Q: What chemical problem does this site on the DUF4265 domain-containing protein from Streptosporangiaceae pose?

A: It mixes exposed hydrophobic side chains with acidic and basic ones, so a binder must cover greasy surface without stranding charges. Every structure and binding outcome here is computed, not measured.

Q: The target sequence is: MTVSDRVKVLFHLDRDEDGWPPVGAESVWGELTEDPHVVRLANVPFFVCGVAWGDEVRIRQADAGGLREYESLVRESGHSTVRIVFHDEACVAEVRARLADLGCDWEGVSAFPNLIAVNIPSELPYGRLRAWLDENRAAGLFDFEEGCISDRHRAAWQQVNQ

The starting nanobody is: QVQLQESGGGLEQPGGSLRLSCATSGVIPLLLARGWYRQAPGKQRELVATFPYLEDPEYADFVEGRFTISRDNAKNTVYLQMNGLRPEDTAVYYCHAKVSRGFRPPRENYWGQGTQVTVSS

Here is the predicted structure of the unmutated complex.
Amino acid sequence: MTVSDRVKVLFHLDRDEDGWPPVGAESVWGELTEDPHVVRLANVPFFVCGVAWGDEVRIRQADAGGLREYESLVRESGHSTVRIVFHDEACVAEVRARLADLGCDWEGVSAFPNLIAVNIPSELPYGRLRAWLDENRAAGLFDFEEGCISDRHRAAWQQVNQ
Amino acid sequence: QVQLQESGGGLEQPGGSLRLSCATSGVIPLLLARGWYRQAPGKQRELVATFPYLEDPEYADFVEGRFTISRDNAKNTVYLQMNGLRPEDTAVYYCHAKVSRGFRPPRENYWGQGTQVTVSS
């Protein structure tokens, strides 16, 4: 499958009273499937919640050639998404190296130099990663938010904490 | 810790122009908005212009197209170009930043010390 086979899926975002997230919509790259109403997400969702890389989503198009708007989740890939906002620039390189060692990919945007979105592979034991995230938040190095935690990762996390 | 420093205030004649600058220093986790407020003696501080991050600027009605907020992200600086100055624009002008340390409230509001703008009557 080539880059020319990719499409964008538009997600509408619910913004809070302070304007977060800072945009009302986000487009995520996806790959066409054999079903014209189902797209497989092909990059890390940055602001959108509830979906992750590789998820298959149902889309709606009002007109042929029009925008593909997210409608519902069809199938979880098992990947998860976490967002990290750094409080200390000195820790950024070490945190990124640790994520790479764990097999996590991440994306950033120039608009928010201290913010990254992290893909967590379905095979990664989330319980240990979550504990590490908690430790760094408690140490004041960064804050984090779970954008999408797959059922696989949620189950593993609940077992570790019980 | 976020710190804001204004400059560019001064004395001007009616119809004149001034450009205010606000440099931001310190670690800025999530910058949600920058803006300019003003406070004349005996009055409440009021919004002049706000520049929500990744959105178009918004202006108070009294600006009437005379002021333009802009930014230089490489310098962490926001500007207010003030044209067509009037005596009623006389006030201390404060730079403002709305910042968040995390993804949920509370948000933090930071203010500069202010720069005086005086327009002769």
């Amino acid at each position: 499958m080539t880059v020319s086979d990719r499409v964008k899926v538009l997600f509408h975002l619910d913004r809070d009273e302070d304007g977060w997230p800072p945009v009302g919509a986000e487009s995520v790259w996806g790959e066409l499937t054999e079903d014209p109403h189902v797209v497989r997400l092909a990059n890390v969702p940055f602001f959108v919640c509830g979906v992750a890389w590789g998820d298959e989503v149902r889309i709606r198009q009002a007109d042929a050639g029009g925008l593909r708007e997210y409608e519902s989740l069809v199938r979880e890939s098992g990947h998860s998404t976490v967002r990290i906002v750094f409080h200390d620039e000195a820790c950024v390189a070490e945190v990124r190296a640790r994520l790479a060692d764990l097999g996590c990919d991440w994306e950033g945007v120039s608009a928010f130099p201290n913010l990254i979105a992290v893909n967590i592979p379905s095979e990664l034991p989330y319980g240990r990663l979550r504990a590490w995230l908690d430790e760094n938040r408690a140490a004041g190095l960064f804050d984090f938010e779970e954008g999408c935690i797959s059922d696989r990762h949620r189950a593993a996390w609940q077992q570790v904490n019980q | 810790q976020v710190q804001l420093q204004e400059s560019g205030g001064g004395l001007e004649q009616p119809g004149g122009s001034l450009r205010l600058s606000c440099a931001t220093s310190g670690v800025i986790p999530l910058l949600l908005a920058r803006g300019w407020y003003r406070q004349a003696p005996g009055k409440q501080r009021e919004l002049v212009a706000t520049f929500p991050y990744l959105e178009d600027p918004e202006y108070a009605d009294f600006v009437e197209g005379r002021f333009t907020i802009s930014r230089d992200n490489a310098k962490n600086t926001v500007y207010l170009q003030m044209n067509g100055l009037r005596p009623e624009d006389t006030a201390v002008y404060y730079c403002h930043a709305k910042v968040s340390r995390g993804f949920r409230p509370p948000r933090e509001n930071y203010w500069g010390q202010g720069t005086q703008v005086t327009v002769s009557s």

How do they meet?

A: Numbering each chain sequentially, the binder's Leu30 in CDR1 and Phe103 in CDR3 contact the target's Trp20, Val85 and Leu115. CDR2 lies by the target's Pro22 and Phe112, and the binder's Lys98 and Arg107 pair with the target's Asp18. This is the initial baseline, and all mutations are in the binder.

Q: Where does a variant with Pro29 to Trp, Tyr53 to Phe and Glu55 to Trp land?

A: Below the baseline, by prediction. No reliable pose emerges. The original residues touched the target's His87, hydrogen-bonded to its Ala111 backbone and salt-bridged its Arg15, respectively. The blame cannot be divided.

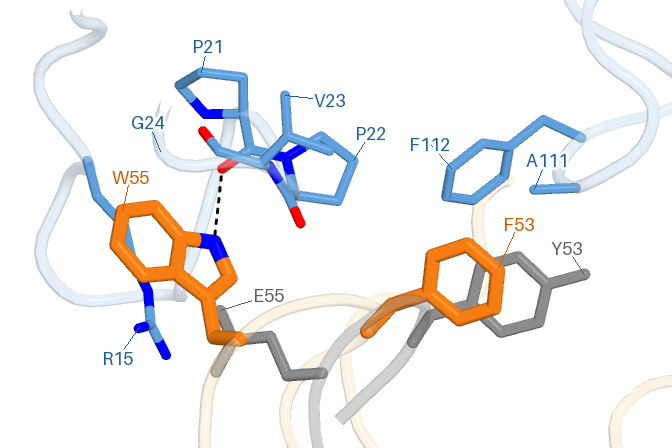
Glu55 to Trp and Tyr53 to Phe near the target's Arg15, Ala111 and Phe112, with old side chains gray, new ones orange and target residues blue. Here and below, any dashes link polar atoms that lie close in one sampled model; some don't hold up in repeat predictions, and the text doesn't count them.

Q: Would Leu30 to Phe strengthen the grip?

A: Yes, predicted binding strengthens, and this becomes the baseline. The ring keeps leucine's contacts with the target's Trp20, Val85, Phe112 and Leu115 and also reaches Phe47, probably filling the hydrophobic patch better. The binder's Tyr53 trades its hydrogen bond with the target's Ala111 for one with Arg15.

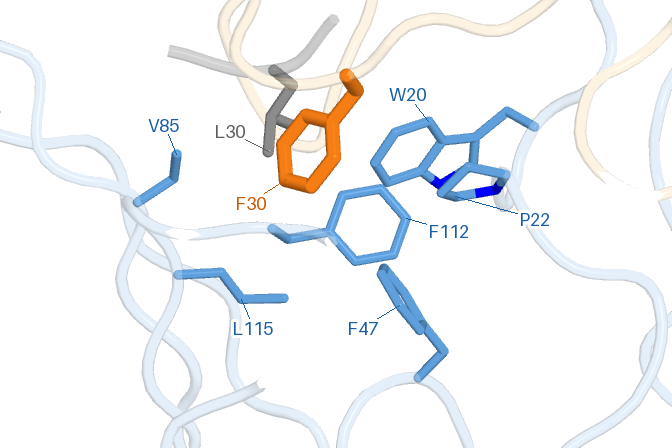
Leu30 to Phe among the target's Trp20, Phe47, Val85, Phe112 and Leu115.

Q: Would Arg101 to Glu be expected to raise or lower binding?

A: Lower it, most likely. This CDR3 residue keeps its backbone hydrogen bond to the target's His87, so contacts don't explain the drop. A negative charge may be unwelcome on this acid-rich target.

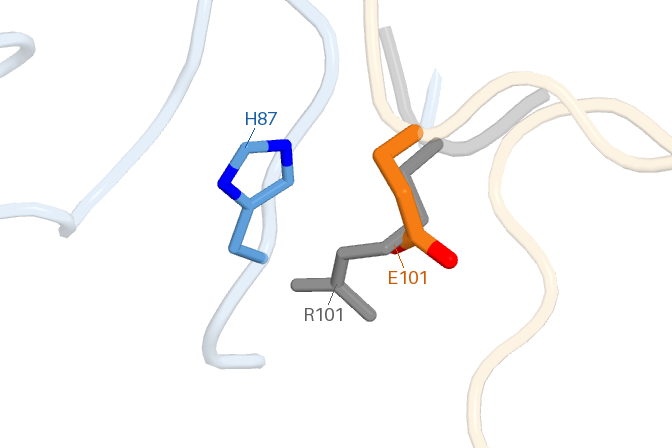
Arg101 to Glu beside the target's His87.

Q: Do Phe30 to Leu, Leu32 to Phe and Pro52 to Asn hold the target more firmly?

A: No, less firmly in the model. Position 30 loses the target's Phe47, position 32 swaps its Pro22 for Asp18, and position 52 has no steady contact either way. The pose also shifts. Undoing the earlier gain plausibly contributes.

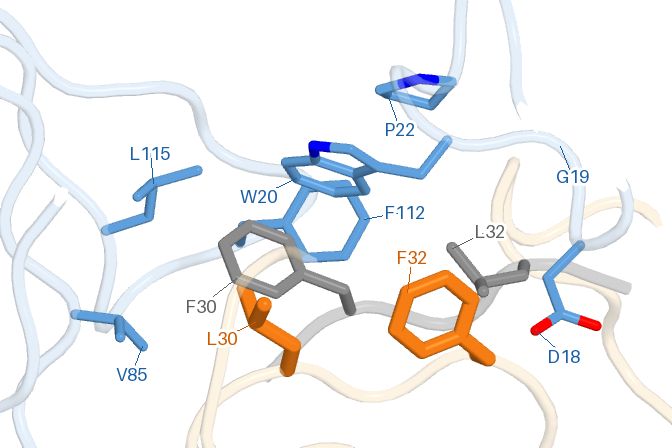
Phe30 to Leu and Leu32 to Phe near the target's Asp18, Trp20 and Phe112.

Q: Does Arg104 to Tyr make a stronger or weaker binder?

A: Stronger, as predicted, and it is carried forward. This CDR3 arginine sat near the target's Arg137. Tyrosine only brushes that residue and the strand from Asp143 to Glu146, so relief of charge repulsion is the likely benefit.

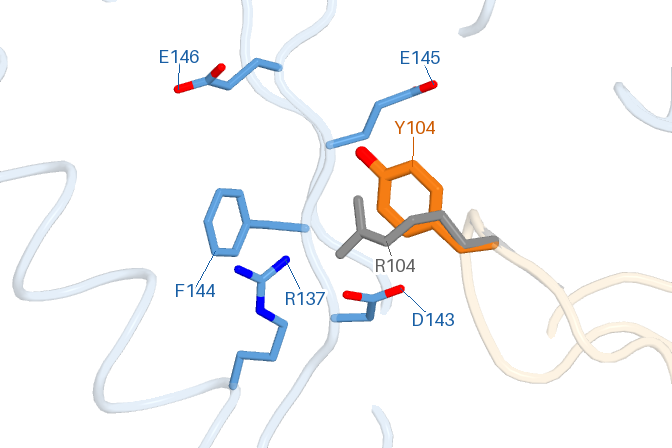
Arg104 to Tyr near the target's Arg137 and Asp143 to Glu146.

Q: Where do Tyr53 to Asn, Lys98 to Ser and Phe103 to Tyr land?

A: Far below the baseline in predicted binding, with no trustworthy pose. Together they remove a ring against the target's Pro22 and Phe112, delete a salt bridge to its Asp18, and add a hydroxyl to the ring by its Ile84, Val85 and Phe144. Any could be responsible.

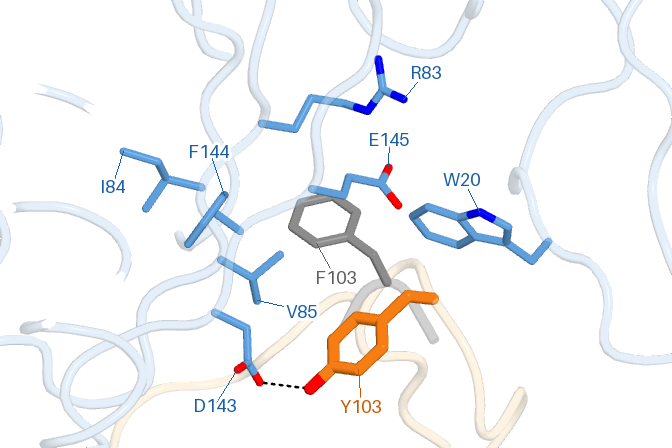
Phe103 to Tyr by the target's Trp20, Val85 and Phe144.

Q: Would Lys98 to Arg tighten the grip?

A: No, the predicted grip weakens sharply. Arginine keeps the salt bridge to the target's Asp18 but loses lysine's close packing there. That seems too little to explain the whole drop.

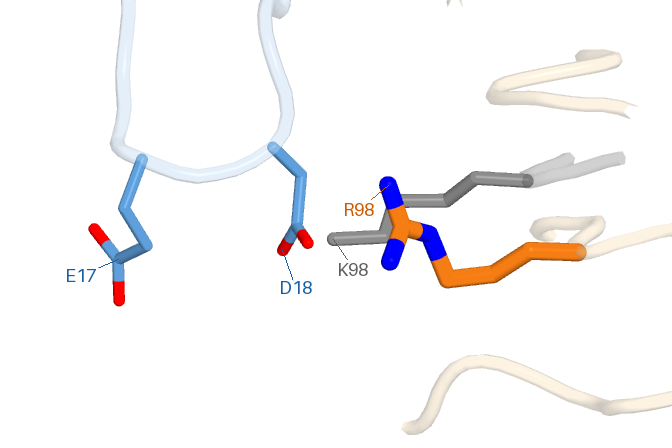
Lys98 to Arg beside the target's Glu17 and Asp18.

Q: Should Arg107 to Lys raise or lower binding?

A: Lower it greatly, by prediction, leaving the placement uncertain. Arginine lay against the target's Asp18 and Trp20. Lysine retains the charge, so the flat guanidinium group may be what matters.

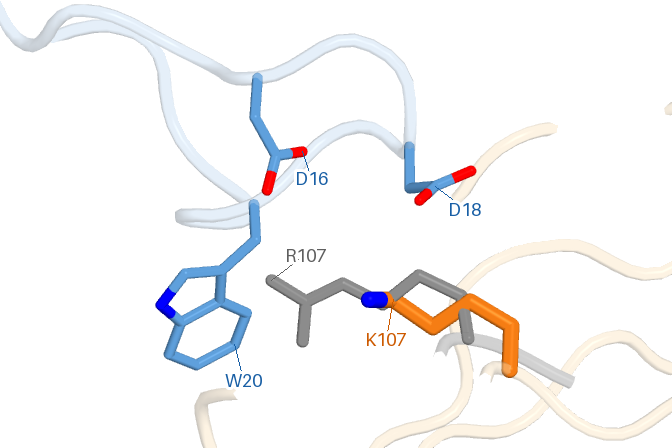
Arg107 to Lys near the target's Asp16, Asp18 and Trp20.

Q: Is the target held more firmly with Leu31 to Ile, Tyr53 to Trp and Arg101 to Tyr?

A: No, far less firmly in the model, which finds no dependable arrangement. The binder's Leu31 grazed the target's Pro22, Tyr53 rested against it, and Arg101 hydrogen-bonded to the target's His87. Their effects can't be separated.

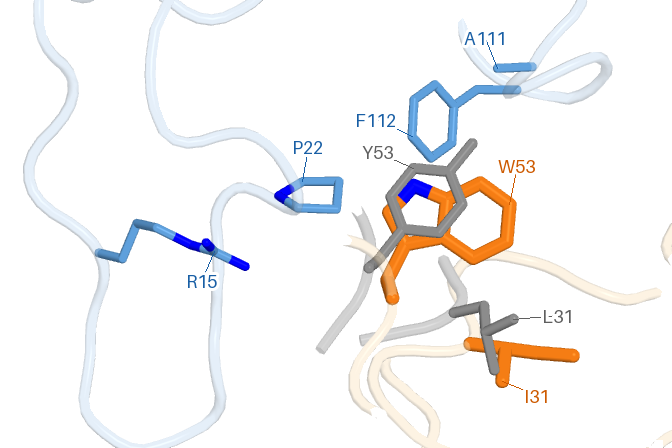
Tyr53 to Trp and Leu31 to Ile near the target's Arg15, Pro22 and Phe112.

Q: Stronger or weaker with Leu32 to Asp?

A: Much weaker, by prediction, without a settled pose. Leucine covered the target's Trp20 and Pro22. A carboxylate would be costly to bury there, especially near the target's Asp18.

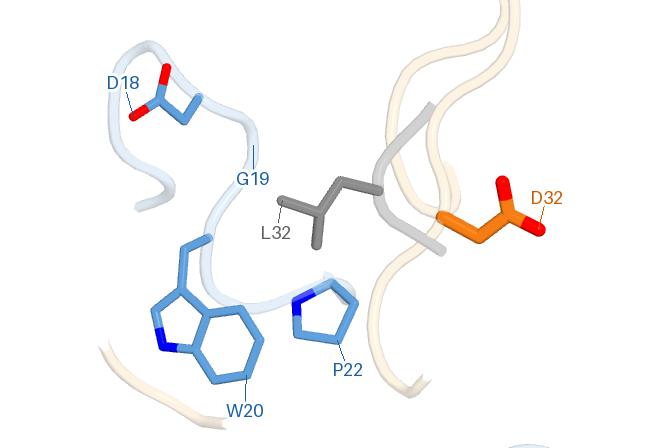
Leu32 to Asp, laid onto the earlier pose, by the target's Asp18, Trp20 and Pro22.

Q: Where does Leu54 to Tyr land?

A: On par in the prediction, so the baseline stays. Tyrosine turns a light touch on the target's Pro22 and Val23 into real packing, and its backbone bonds to the target's Arg15. The binder's Tyr53 loses that same proline, perhaps cancelling the gain.

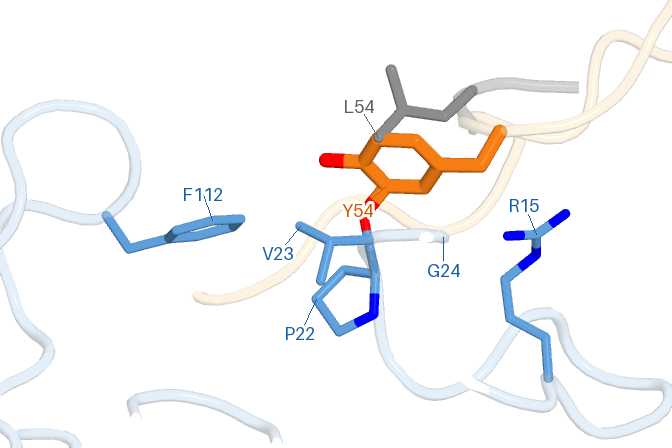
Leu54 to Tyr, with the old binder laid onto the new pose, near the target's Arg15, Pro22 and Val23.

Q: Would Phe30 to Leu, Leu31 to Ile and Ser100 to Gly strengthen the grip?

A: No, it is predicted to weaken greatly, and no clear pose remains. The binder's Phe30 and Ser100 both contacted the target's Trp20, while Leu31 skimmed its Pro22. Less packing and a floppier CDR3 could both contribute.

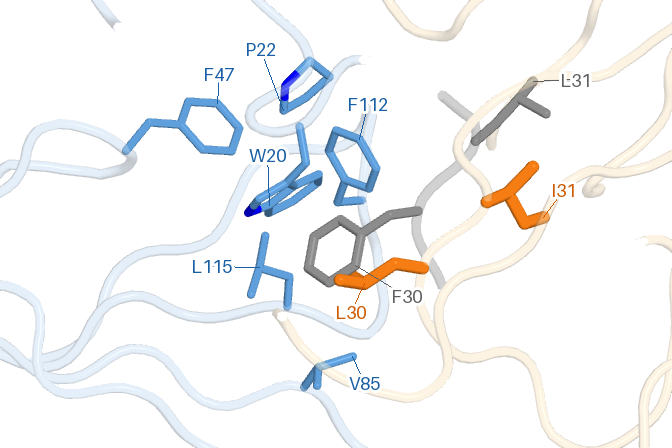
Phe30 to Leu and Leu31 to Ile near the target's Trp20, Pro22 and Phe47.

Q: Would Arg101 to Gln raise or lower binding?

A: Neither; predicted binding hardly moves, and arginine stays. Side-chain contacts with the target's His87 vanish while the backbone hydrogen bond persists. Since similarly sized glutamate fared worse, its charge was probably the trouble.

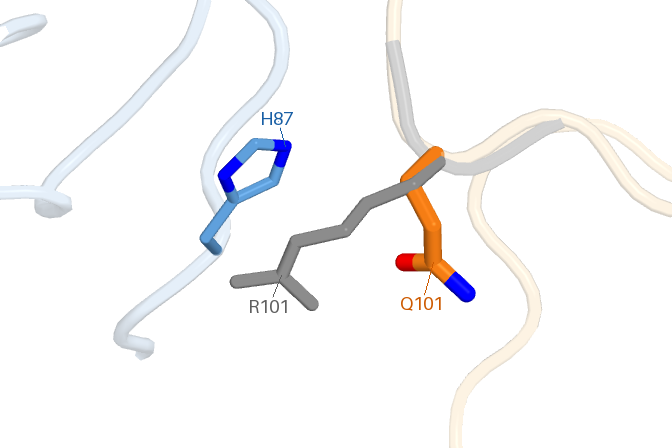
Arg101 to Gln beside the target's His87.

Q: Does Tyr53 to Ile hold the target more firmly?

A: No, much less firmly as modelled, with no convincing pose. Tyrosine lay against the target's Pro22 and Phe112, its backbone bonded to Arg15. Isoleucine's branching near the backbone may suit this loop poorly.

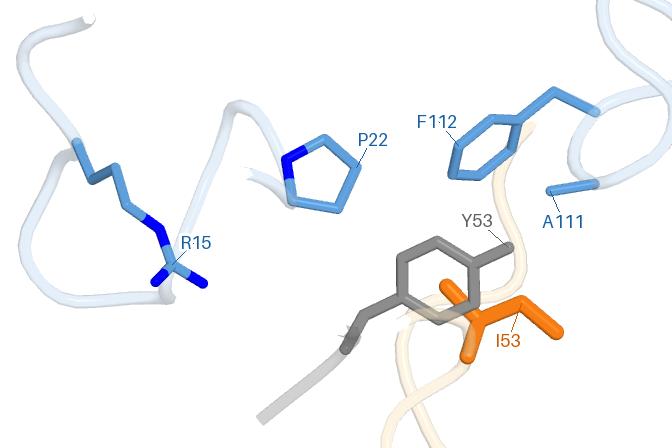
Tyr53 to Ile near the target's Arg15, Pro22 and Phe112.

Q: Stronger or weaker with Tyr53 to Gly, Leu54 to Tyr and Lys98 to Arg?

A: Stronger, by prediction, and all three enter the baseline. Gly53 makes only glancing contact, while Tyr54 covers the target's Pro22, Val23 and Phe112 and bonds backbone to backbone with that proline. Arg98 hydrogen-bonds to the target's Asp18 backbone in place of the salt bridge. The binder's Leu32 gains a backbone bond to the target's Arg15, which the binder's Glu55 leaves for Val23.

Alone, Tyr54 was neutral and Arg98 very harmful, so context matters. Glycine may make room for the neighbouring ring, but it is never tested alone.

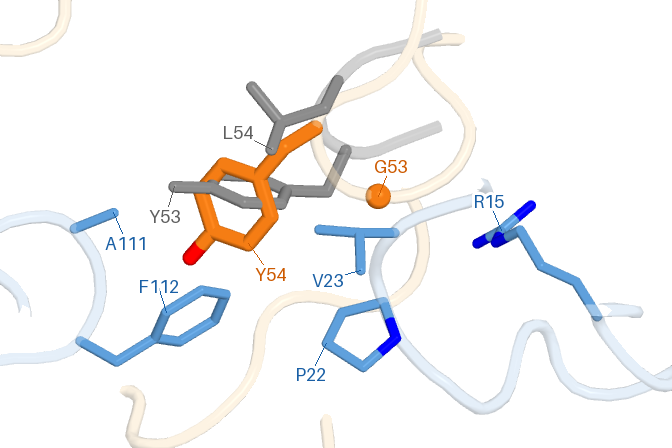
Leu54 to Tyr and Tyr53 to Gly by the target's Pro22, Val23 and Phe112.

Q: Where does Arg101 to Gln land against this baseline?

A: On par again in the model, so it isn't kept. Only the backbone bond to the target's His87 remains, suggesting that arginine's side chain adds little.

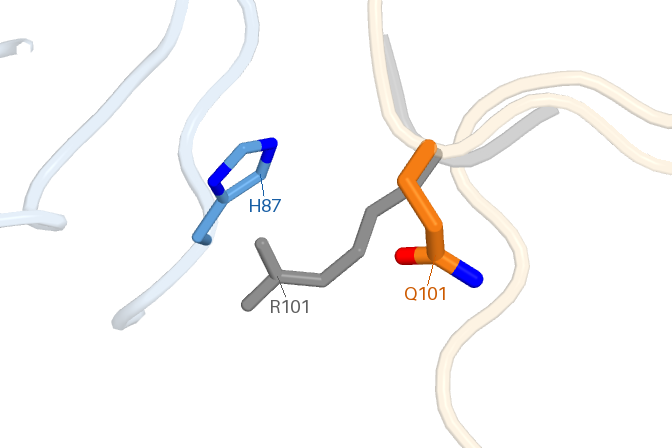
Arg101 to Gln next to the target's His87.

Q: Would Arg98 to Glu strengthen the grip?

A: No, predicted binding falls steeply and the pose becomes indeterminate. Arginine lay against the target's Asp18 and bonded to its backbone. Glutamate cannot donate that bond and probably repels the acidic loop.

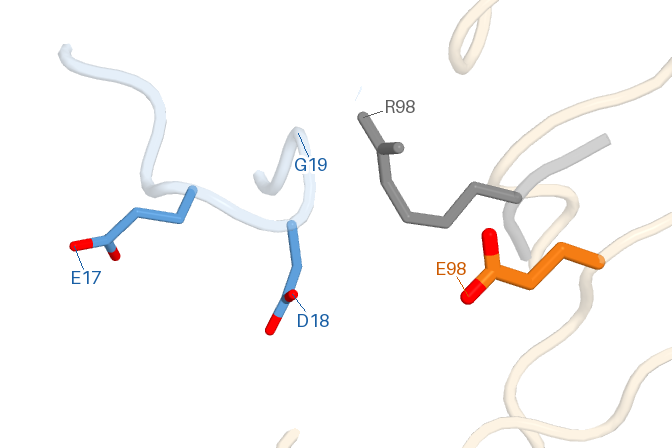
Arg98 to Glu near the target's Glu17, Asp18 and Gly19.

Q: Would Pro52 to Leu raise or lower binding?

A: Lower it, the model suggests. Proline only grazed the target's Arg15 and Pro22. With leucine, the backbone bonds to Arg15 and the binder's Glu55 regains its salt bridge there. However, the binder's Leu32 loses its bond to that arginine, and Tyr54 loses packing against the target's Pro22. Proline may hold CDR2 in shape.

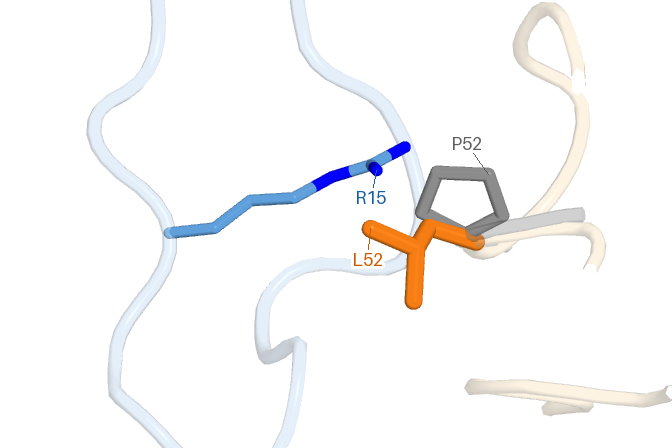
Pro52 to Leu beside the target's Arg15.

Q: Which design is best overall?

A: The one carrying Phe30, Gly53, Tyr54, Arg98 and Tyr104. It is predicted to bind far better than the start, with a confidently modelled interface.

Its sequence is: QVQLQESGGGLEQPGGSLRLSCATSGVIPFLLARGWYRQAPGKQRELVATFPGYEDPEYADFVEGRFTISRDNAKNTVYLQMNGLRPEDTAVYYCHARVSRGFYPPRENYWGQGTQVTVSS

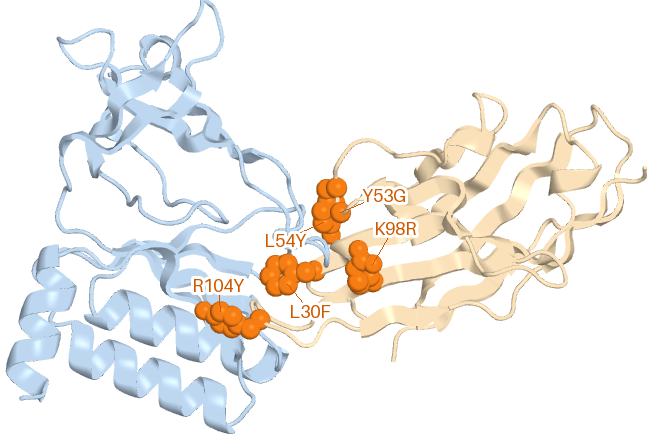
The final complex, with the target pale blue, the binder pale orange and side chains that differ from the start as orange spheres.

Q: What does this target want from a binder?

A: The predictions favor hydrophobic cover around the target's Trp20, supplied by the binder's Phe30, Leu32 and Phe103, though the last is never varied alone. Against the target's Pro22, Val23 and Phe112, they favor Tyr54 supported by Pro52 and Gly53. By its Asp18, they favor Arg107 and a basic residue at binder position 98, where arginine succeeds only alongside the CDR2 changes. Binder position 101 accepts arginine or glutamine, and 104 prefers neutral tyrosine.

They disfavor acids at binder positions 32, 98 and 101, a positive charge facing the target's Arg137, isoleucine at binder position 53, and treating lysine and arginine as interchangeable.